A phenylalanine stands near the middle of a long helical binding site on the agglutination protein of Vibrio cholerae, its ring flanked by leucines and charged side chains. That site was the target of an 86-residue minibinder with three helices. Every structure and binding effect described here came from computation, with nothing measured in the lab.

Target sequence, possibly a single domain of the protein: MDLTLQQKQFLADHVDSASKTVVSYRKQYQIGQRTLLDLLNTENELFEARKDYLDARYAEQYAKYRVMNASGNLLDALRVDIPQEWTAKVEY

Starting binder: SIEEEMEEIADQLADLKELVREAVREQRAAGLDGSPEARERARKTRRNLDSIRATFRRLRAQGGVDEDLIDDILARVDAVEAVLDS

This is the structural model for those sequences.
């Protein structure tokens, strides 16, 4: 849990830092102090940061969904395993 | 929310499309559209577009996210790629 939260905060901080750099480079580009290619490279870095953050957030939500789904499968297995005969011990 | 992050990516793709269009124009006007620097930056952009496309195709297959927003993002990726290849 703490490692996942720490990883999420690191990725969010990276998005924030990259976003601020894009804002700064765009202003510098507008006043002629930064090339368009430098701005493009910075935009690409922000993309990588956003993709990594989204991947981490989705993986967290998907893991939560899988835990809930596995809990439901356990309940179903207990219902199958509690007929009055020995079928509770039969593997599937 | 995940959808809010997806909307940020969609907005950034629109911005990237305009930026790439400007970069292609500048490089072409300067006769540098085949330079090693131009090619390397285009390659990096294309790698990111491919990675985003793969990510959103995976999310669409797994479900639980707004499919209309995914389709919009994939269309925007294609639009940036078309400008990049122009």

The phenylalanine is the target's F47, and the starting binder surrounded it with Q12, L13 and L16 from its first helix and I52 from its second. The site stretched from the target's Y29 and L36 at one end to its L54 and Y58 toward the other. Each round mutated the best binder so far, called the reference, and was judged against it.

Round 1 tried L13K/Q27E, which came out far behind in the prediction. Both positions lie in the binder's first helix, where L13 had rested against the target's F47 and Q27 had only grazed its L37. The variant could not be placed on the target with any confidence. Putting a charge where leucine had covered an aromatic ring is the likelier cause, although the mutations were not tested separately.

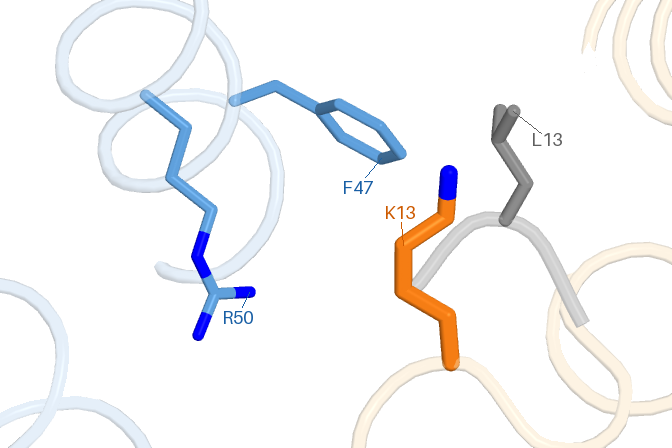
L13K, with the variant laid onto the earlier pose, near the target's F47 and R50; the old side chain is gray, the new one orange and target residues blue. Here and below, any dashes link polar atoms that lie close in one sampled model; a bond that most other predictions lack is treated as absent in the text.

E26V/R58K, in round 2, was predicted to weaken binding. The binder's E26 had hydrogen-bonded to the target's Y29 and leaned on L36, whereas valine has no polar tip and hardly reached the leucine. On the second helix, R58 had formed a salt bridge with the target's D55, and lysine found no lasting partner. Either loss could account for the result, and the starting design remained the reference.

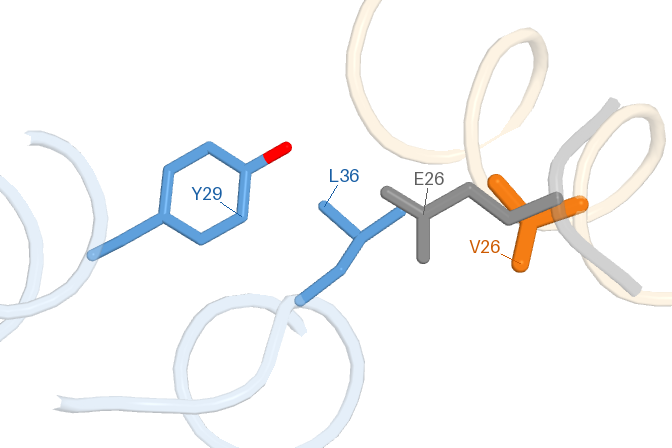
E26V beside the target's Y29 and L36.

In round 3, E26Q/R41A came out ahead in the prediction and became the reference. Glutamine kept the hydrogen bond to the target's Y29 and the contact with L36 while shedding a charge. On the second helix, R41 had lain against the target's L37; alanine only brushed that area, and the binder's Q27 now met L37. The binder's N48 also gained a hydrogen bond to the target's N44. Removing a bulky arginine may have let the helices settle, but the credit belongs to the pair.

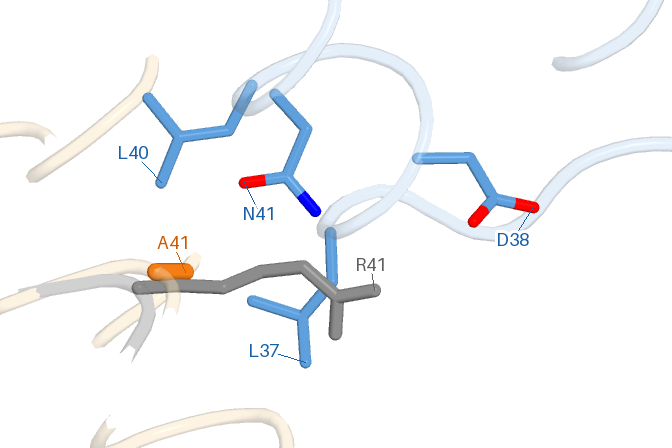
R41A with the target's L37, D38, L40 and N41.

Round 4 brought Q12K/N48Q and a large predicted weakening of binding. The binder's Q12 had hydrogen-bonded to both the backbone and side chain of the target's E43 while lying against L46 and F47. Its N48 had done likewise with the target's N44, next to F47 and E48. The variant moved to a different pose, with K12 at the target's L75 and D76 and Q48 against L78. The original amides probably helped fix the binder's position, since such hydrogen bonds need precise reach.

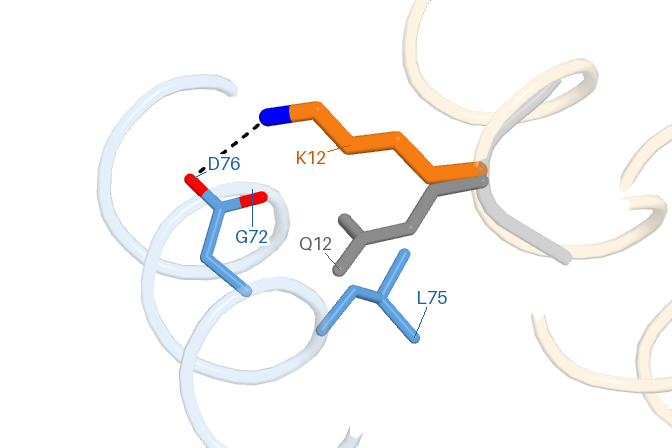
Q12K, with the old binder laid onto the new pose, near the target's G72, L75 and D76.

L19A/Q26S was predicted to impair binding in round 5. L19, on the binder's first helix, had fitted against the target's L39, L40 and E43, while alanine made only glancing contact with L36 and L40. Serine lost the hydrogen bond to the target's Y29 and most of the contact with L36. Shortening both side chains presumably left this leucine-rich end of the site poorly covered.

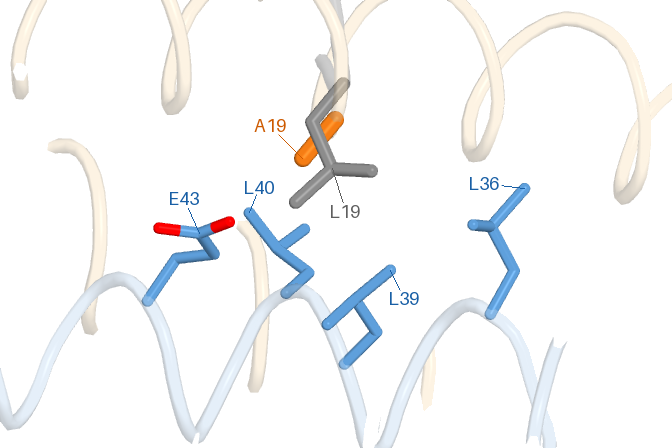
L19A among the target's L36, L39, L40 and E43.

Round 6, I9M/L49I, also came out behind in the prediction. The binder's I9 had sat against the target's R50 and L54. Methionine kept R50 and reached F47 and K51, but left L54. On the second helix, L49 had just skimmed the target's F47, and isoleucine made no consistent contact. Touching new residues was evidently not enough; the compact isoleucine at position 9 may have fitted better, though L49I could share the blame.

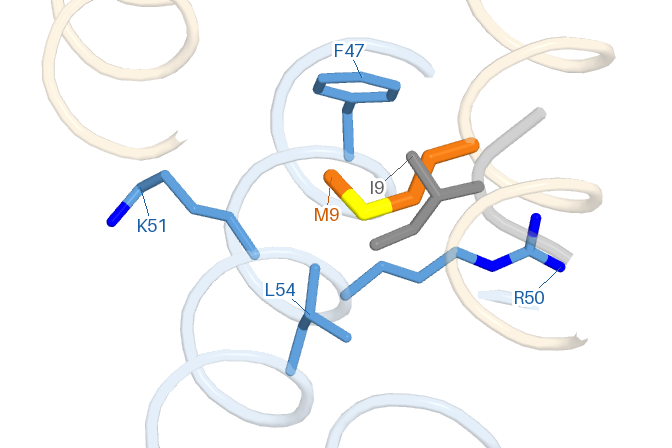
I9M with the target's F47, R50, K51 and L54.

Round 7 made a single mutation, K44R, which was predicted to strengthen binding. On the binder's second helix, lysine had simply rested against the target's N44. Arginine kept that contact and added a salt bridge to the target's E48, which its broad guanidinium group is well suited to do. Elsewhere, the binder's N48 gained a hydrogen bond to the same glutamate, I9 reached the target's F47, and D15 paired with the target's R26. The binder's Q26 drew away from Y29 and L36, so those contacts appeared dispensable here. K44R joined the reference.

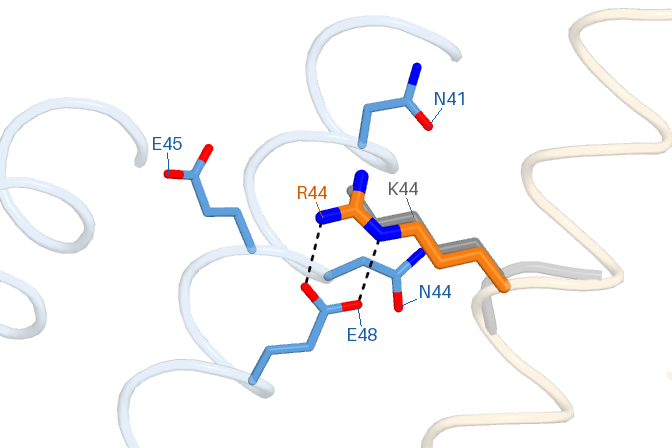
K44R alongside the target's N41, N44, E45 and E48.

With Q12E/R44K, round 8 fell behind in the prediction. Glutamate at binder position 12 made a salt bridge with the target's R50 but lost the hydrogen bonds to E43. Unlike glutamine, a charged glutamate cannot donate them, and it would tend to repel E43. The return to lysine also gave up the salt bridge to the target's E48. Since that undid the previous gain, the separate cost of Q12E was unclear.

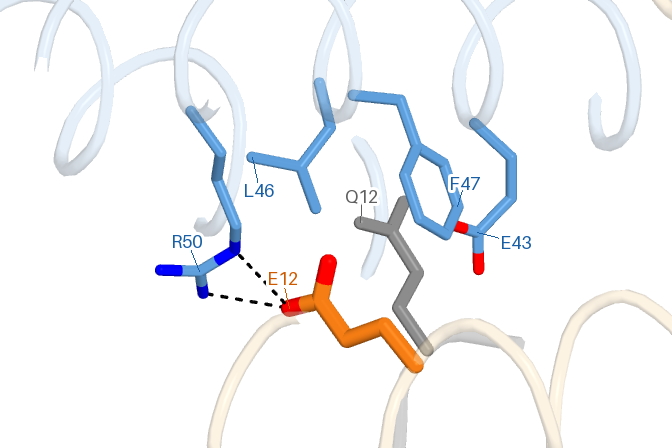
Q12E with the target's E43, L46, F47 and R50.

D15K/Q26M left predicted binding about the same in round 9, so the reference stayed. D15, on the binder's first helix, had been caught between a salt bridge with the target's R26 and the like charge of E43. Lysine removed that conflict but put a positive charge next to the arginine. Methionine, like the binder's Q26 before it, scarcely met the target's Y29 and L36. Between opposite charges, neither sign at position 15 seemed to have a clear advantage.

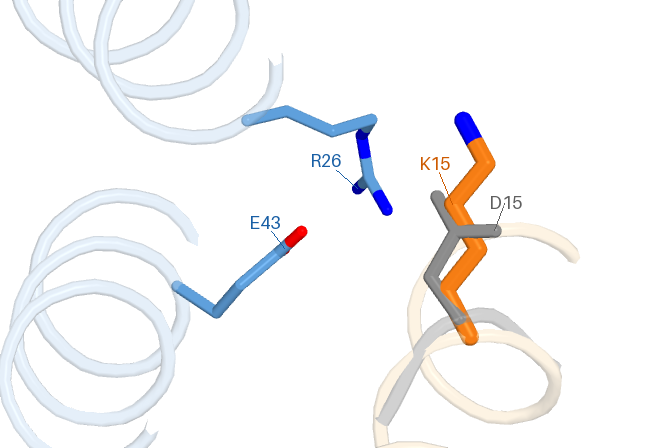
D15K near the target's R26 and E43.

Round 10 tested E5F, with no appreciable change in predicted binding. Near the start of the binder's first helix, glutamate had touched the target's Y53, and phenylalanine spread across V15, R50, Y53 and L54. However, the binder's M6, E8 and I9 lost packing against L54, R50 and F47, respectively. The ring may have gained its contacts at its neighbours' expense, and it was not kept.

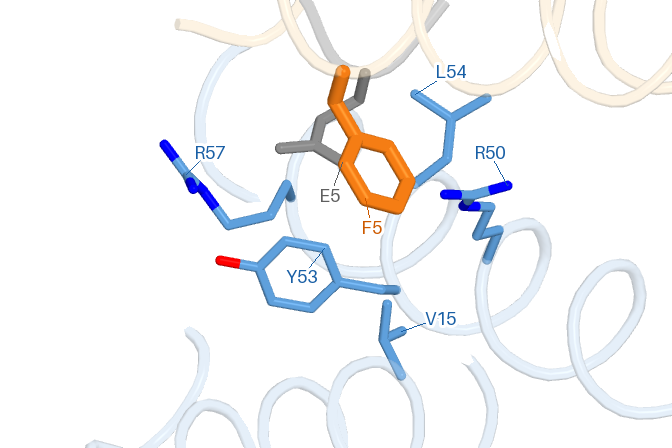
E5F against the target's V15, R50, Y53, L54 and R57.

In round 11, Q12R/Q26M was predicted to weaken binding. Arginine at binder position 12 still lay on the target's L46 and F47, but replaced glutamine's hydrogen bonds with a salt bridge to E43. It also brought a positive charge near the target's R26, which lost its pairing with the binder's D15. Methionine now packed against the target's L36. As Q26M had been part of a neutral result in round 9, Q12R was the stronger suspect: this spot seemed to prefer a neutral group that can both donate and accept hydrogen bonds.

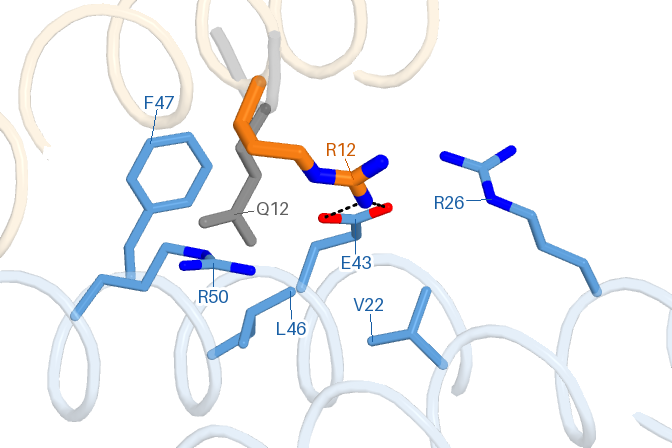
Q12R with the target's V22, R26, E43, L46, F47 and R50.

D85N, in round 12, came out level in the prediction. The position lies at the end of the binder's third helix, where neither aspartate nor asparagine held any contact with the target. Removing a charge so far from the interface would be expected to matter little, and the reference was unchanged.

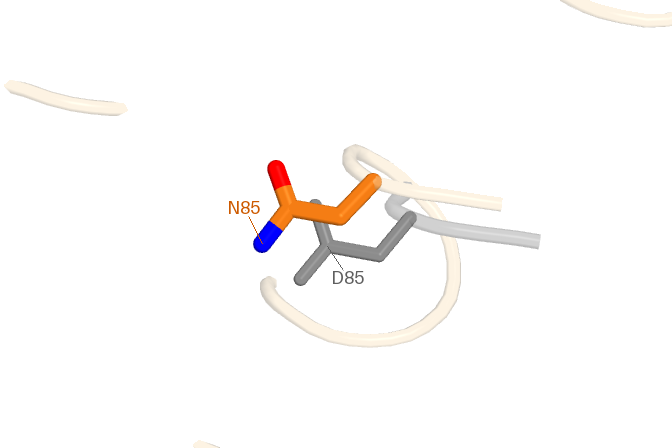
D85N, with no target residue close enough to be drawn.

Round 13 tried Q62R, and predicted binding again hardly moved. At the end of the binder's second helix, Q62 had leaned on the target's Y58 and made a backbone hydrogen bond to its W86. Arginine lay against the target's Y58 and Y62, without that bond. Both long polar side chains can rest along aromatic rings, which may explain the even trade. Glutamine was retained.

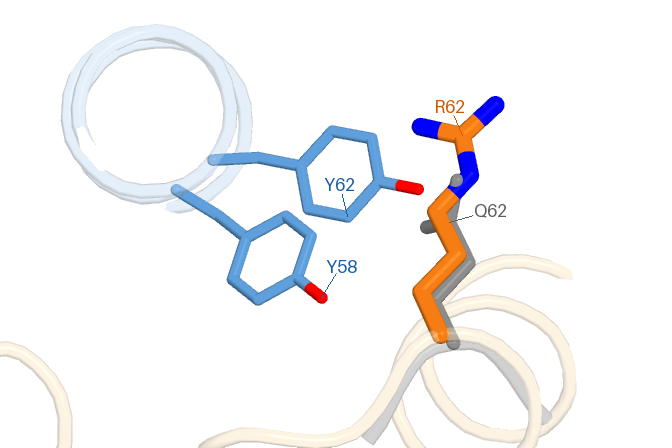
Q62R next to the target's Y58 and Y62.

E5S/L59Y was predicted to improve binding in round 14. L59, on the binder's second helix, had touched the target's Y58. Tyrosine kept that contact, extended to L54 and hydrogen-bonded to D55, a good match for a patch that mixes nonpolar surface with a carboxylate. At binder position 5, serine met the target's L54 where glutamate had met Y53, and the binder's S51 gained a hydrogen bond to the target's K51. The tyrosine offers the more obvious explanation, but it was never tried alone. Both mutations entered the reference.

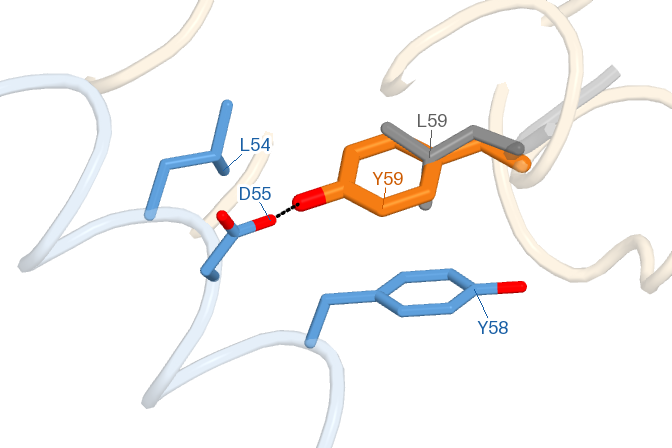
L59Y with the target's L54, D55 and Y58.

Round 15, I2F/D15H, made no clear difference in the prediction and was set aside. Phenylalanine at the binder's N-terminal end covered the same target residues as isoleucine: L54, R57, Y58 and Q61. Histidine exchanged the salt bridge with the target's R26 for packing against it and hydrogen-bonded to E43. Meanwhile, the binder's E8 lost its salt bridge with the target's R50, so gains and losses may have cancelled.

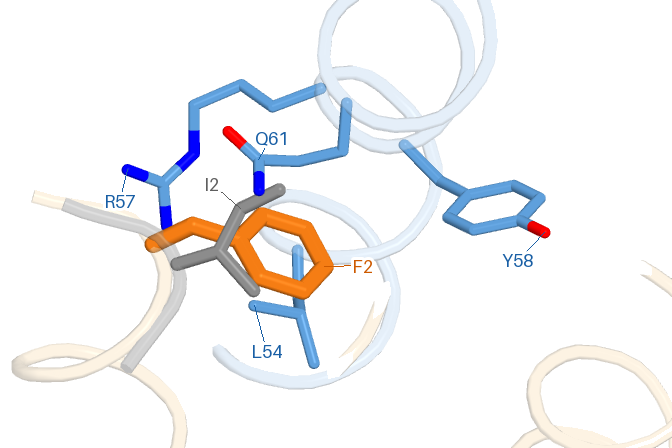
I2F against the target's L54, R57, Y58 and Q61.

A23L/F56Y was likewise predicted to leave binding much as it was in round 16. On the binder's first helix, leucine packed against the target's L36, which alanine had only grazed. On the second, tyrosine rested on the target's L54 just as phenylalanine had, its hydroxyl finding no target partner. The binder's I2 lost touch with L54. The added bulk brought no evident benefit, and neither mutation was adopted.

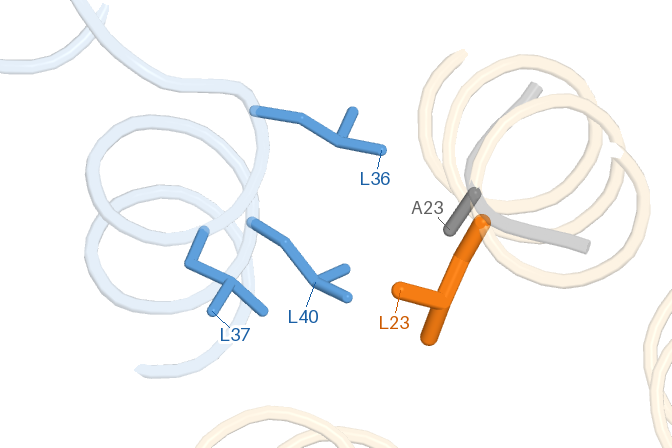
A23L near the target's L36, L37 and L40.

In round 17, E22H came out about even in the prediction. Glutamate and histidine both lay against the target's L36 from the binder's first helix, and the neighbouring A23 now touched it too. With no salt bridge or hydrogen bond to the target at stake, the position appeared to tolerate either residue. The reference stood.

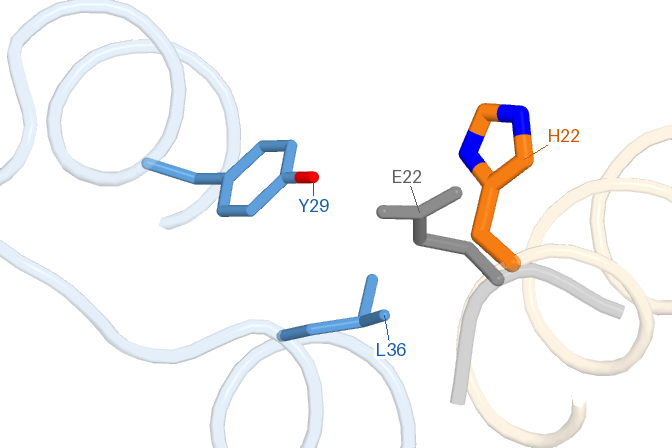
E22H beside the target's Y29 and L36.

The best design overall was the one from round 14, carrying E5S/E26Q/R41A/K44R/L59Y. It came out far ahead of the starting binder in the prediction, with a confidently modelled interface.

Final binder: SIEESMEEIADQLADLKELVREAVRQQRAAGLDGSPEAREAARRTRRNLDSIRATFRRYRAQGGVDEDLIDDILARVDAVEAVLDS

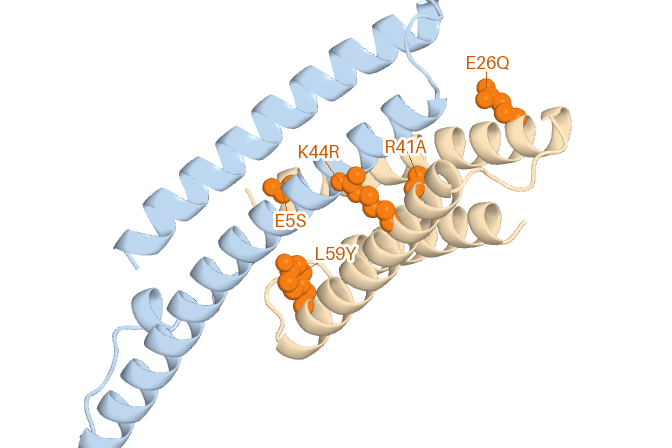
The whole final complex, with the target in pale blue, the binder in pale orange and side chains that differ from the start as orange spheres.

For this target, the predictions favored a hydrophobic cover over F47, supplied by the binder's I9, L13, L16 and I52, with L19 continuing onto the target's L39 and L40. Beside that core they favored neutral amides: the binder's Q12 bonding to the target's E43 and R50, and its N48 to the target's N44 and E48. Arginine at binder position 44, reaching the target's E48, was the one gain traced to a single mutation. Around the target's L54, D55 and Y58, the preferred design combined nonpolar I2, M6 and F56 with a hydrogen-bonding Y59 and a salt bridge from R58. It also had small residues at binder positions 5 and 41 and glutamine at 26, each introduced as part of a pair.

The predictions disfavored variants that put a charge at binder position 12 or 13, lengthened N48, shrank L19, or replaced I9 or R58, though each of these changes came with a second mutation. Larger side chains at binder positions 2, 5 and 23 and charge changes at 15, 22, 62 and 85 brought no clear predicted gain. What the predictions favored most was keeping the fit around the target's F47 intact while giving the nearby acids, E48 and probably D55, well-placed partners.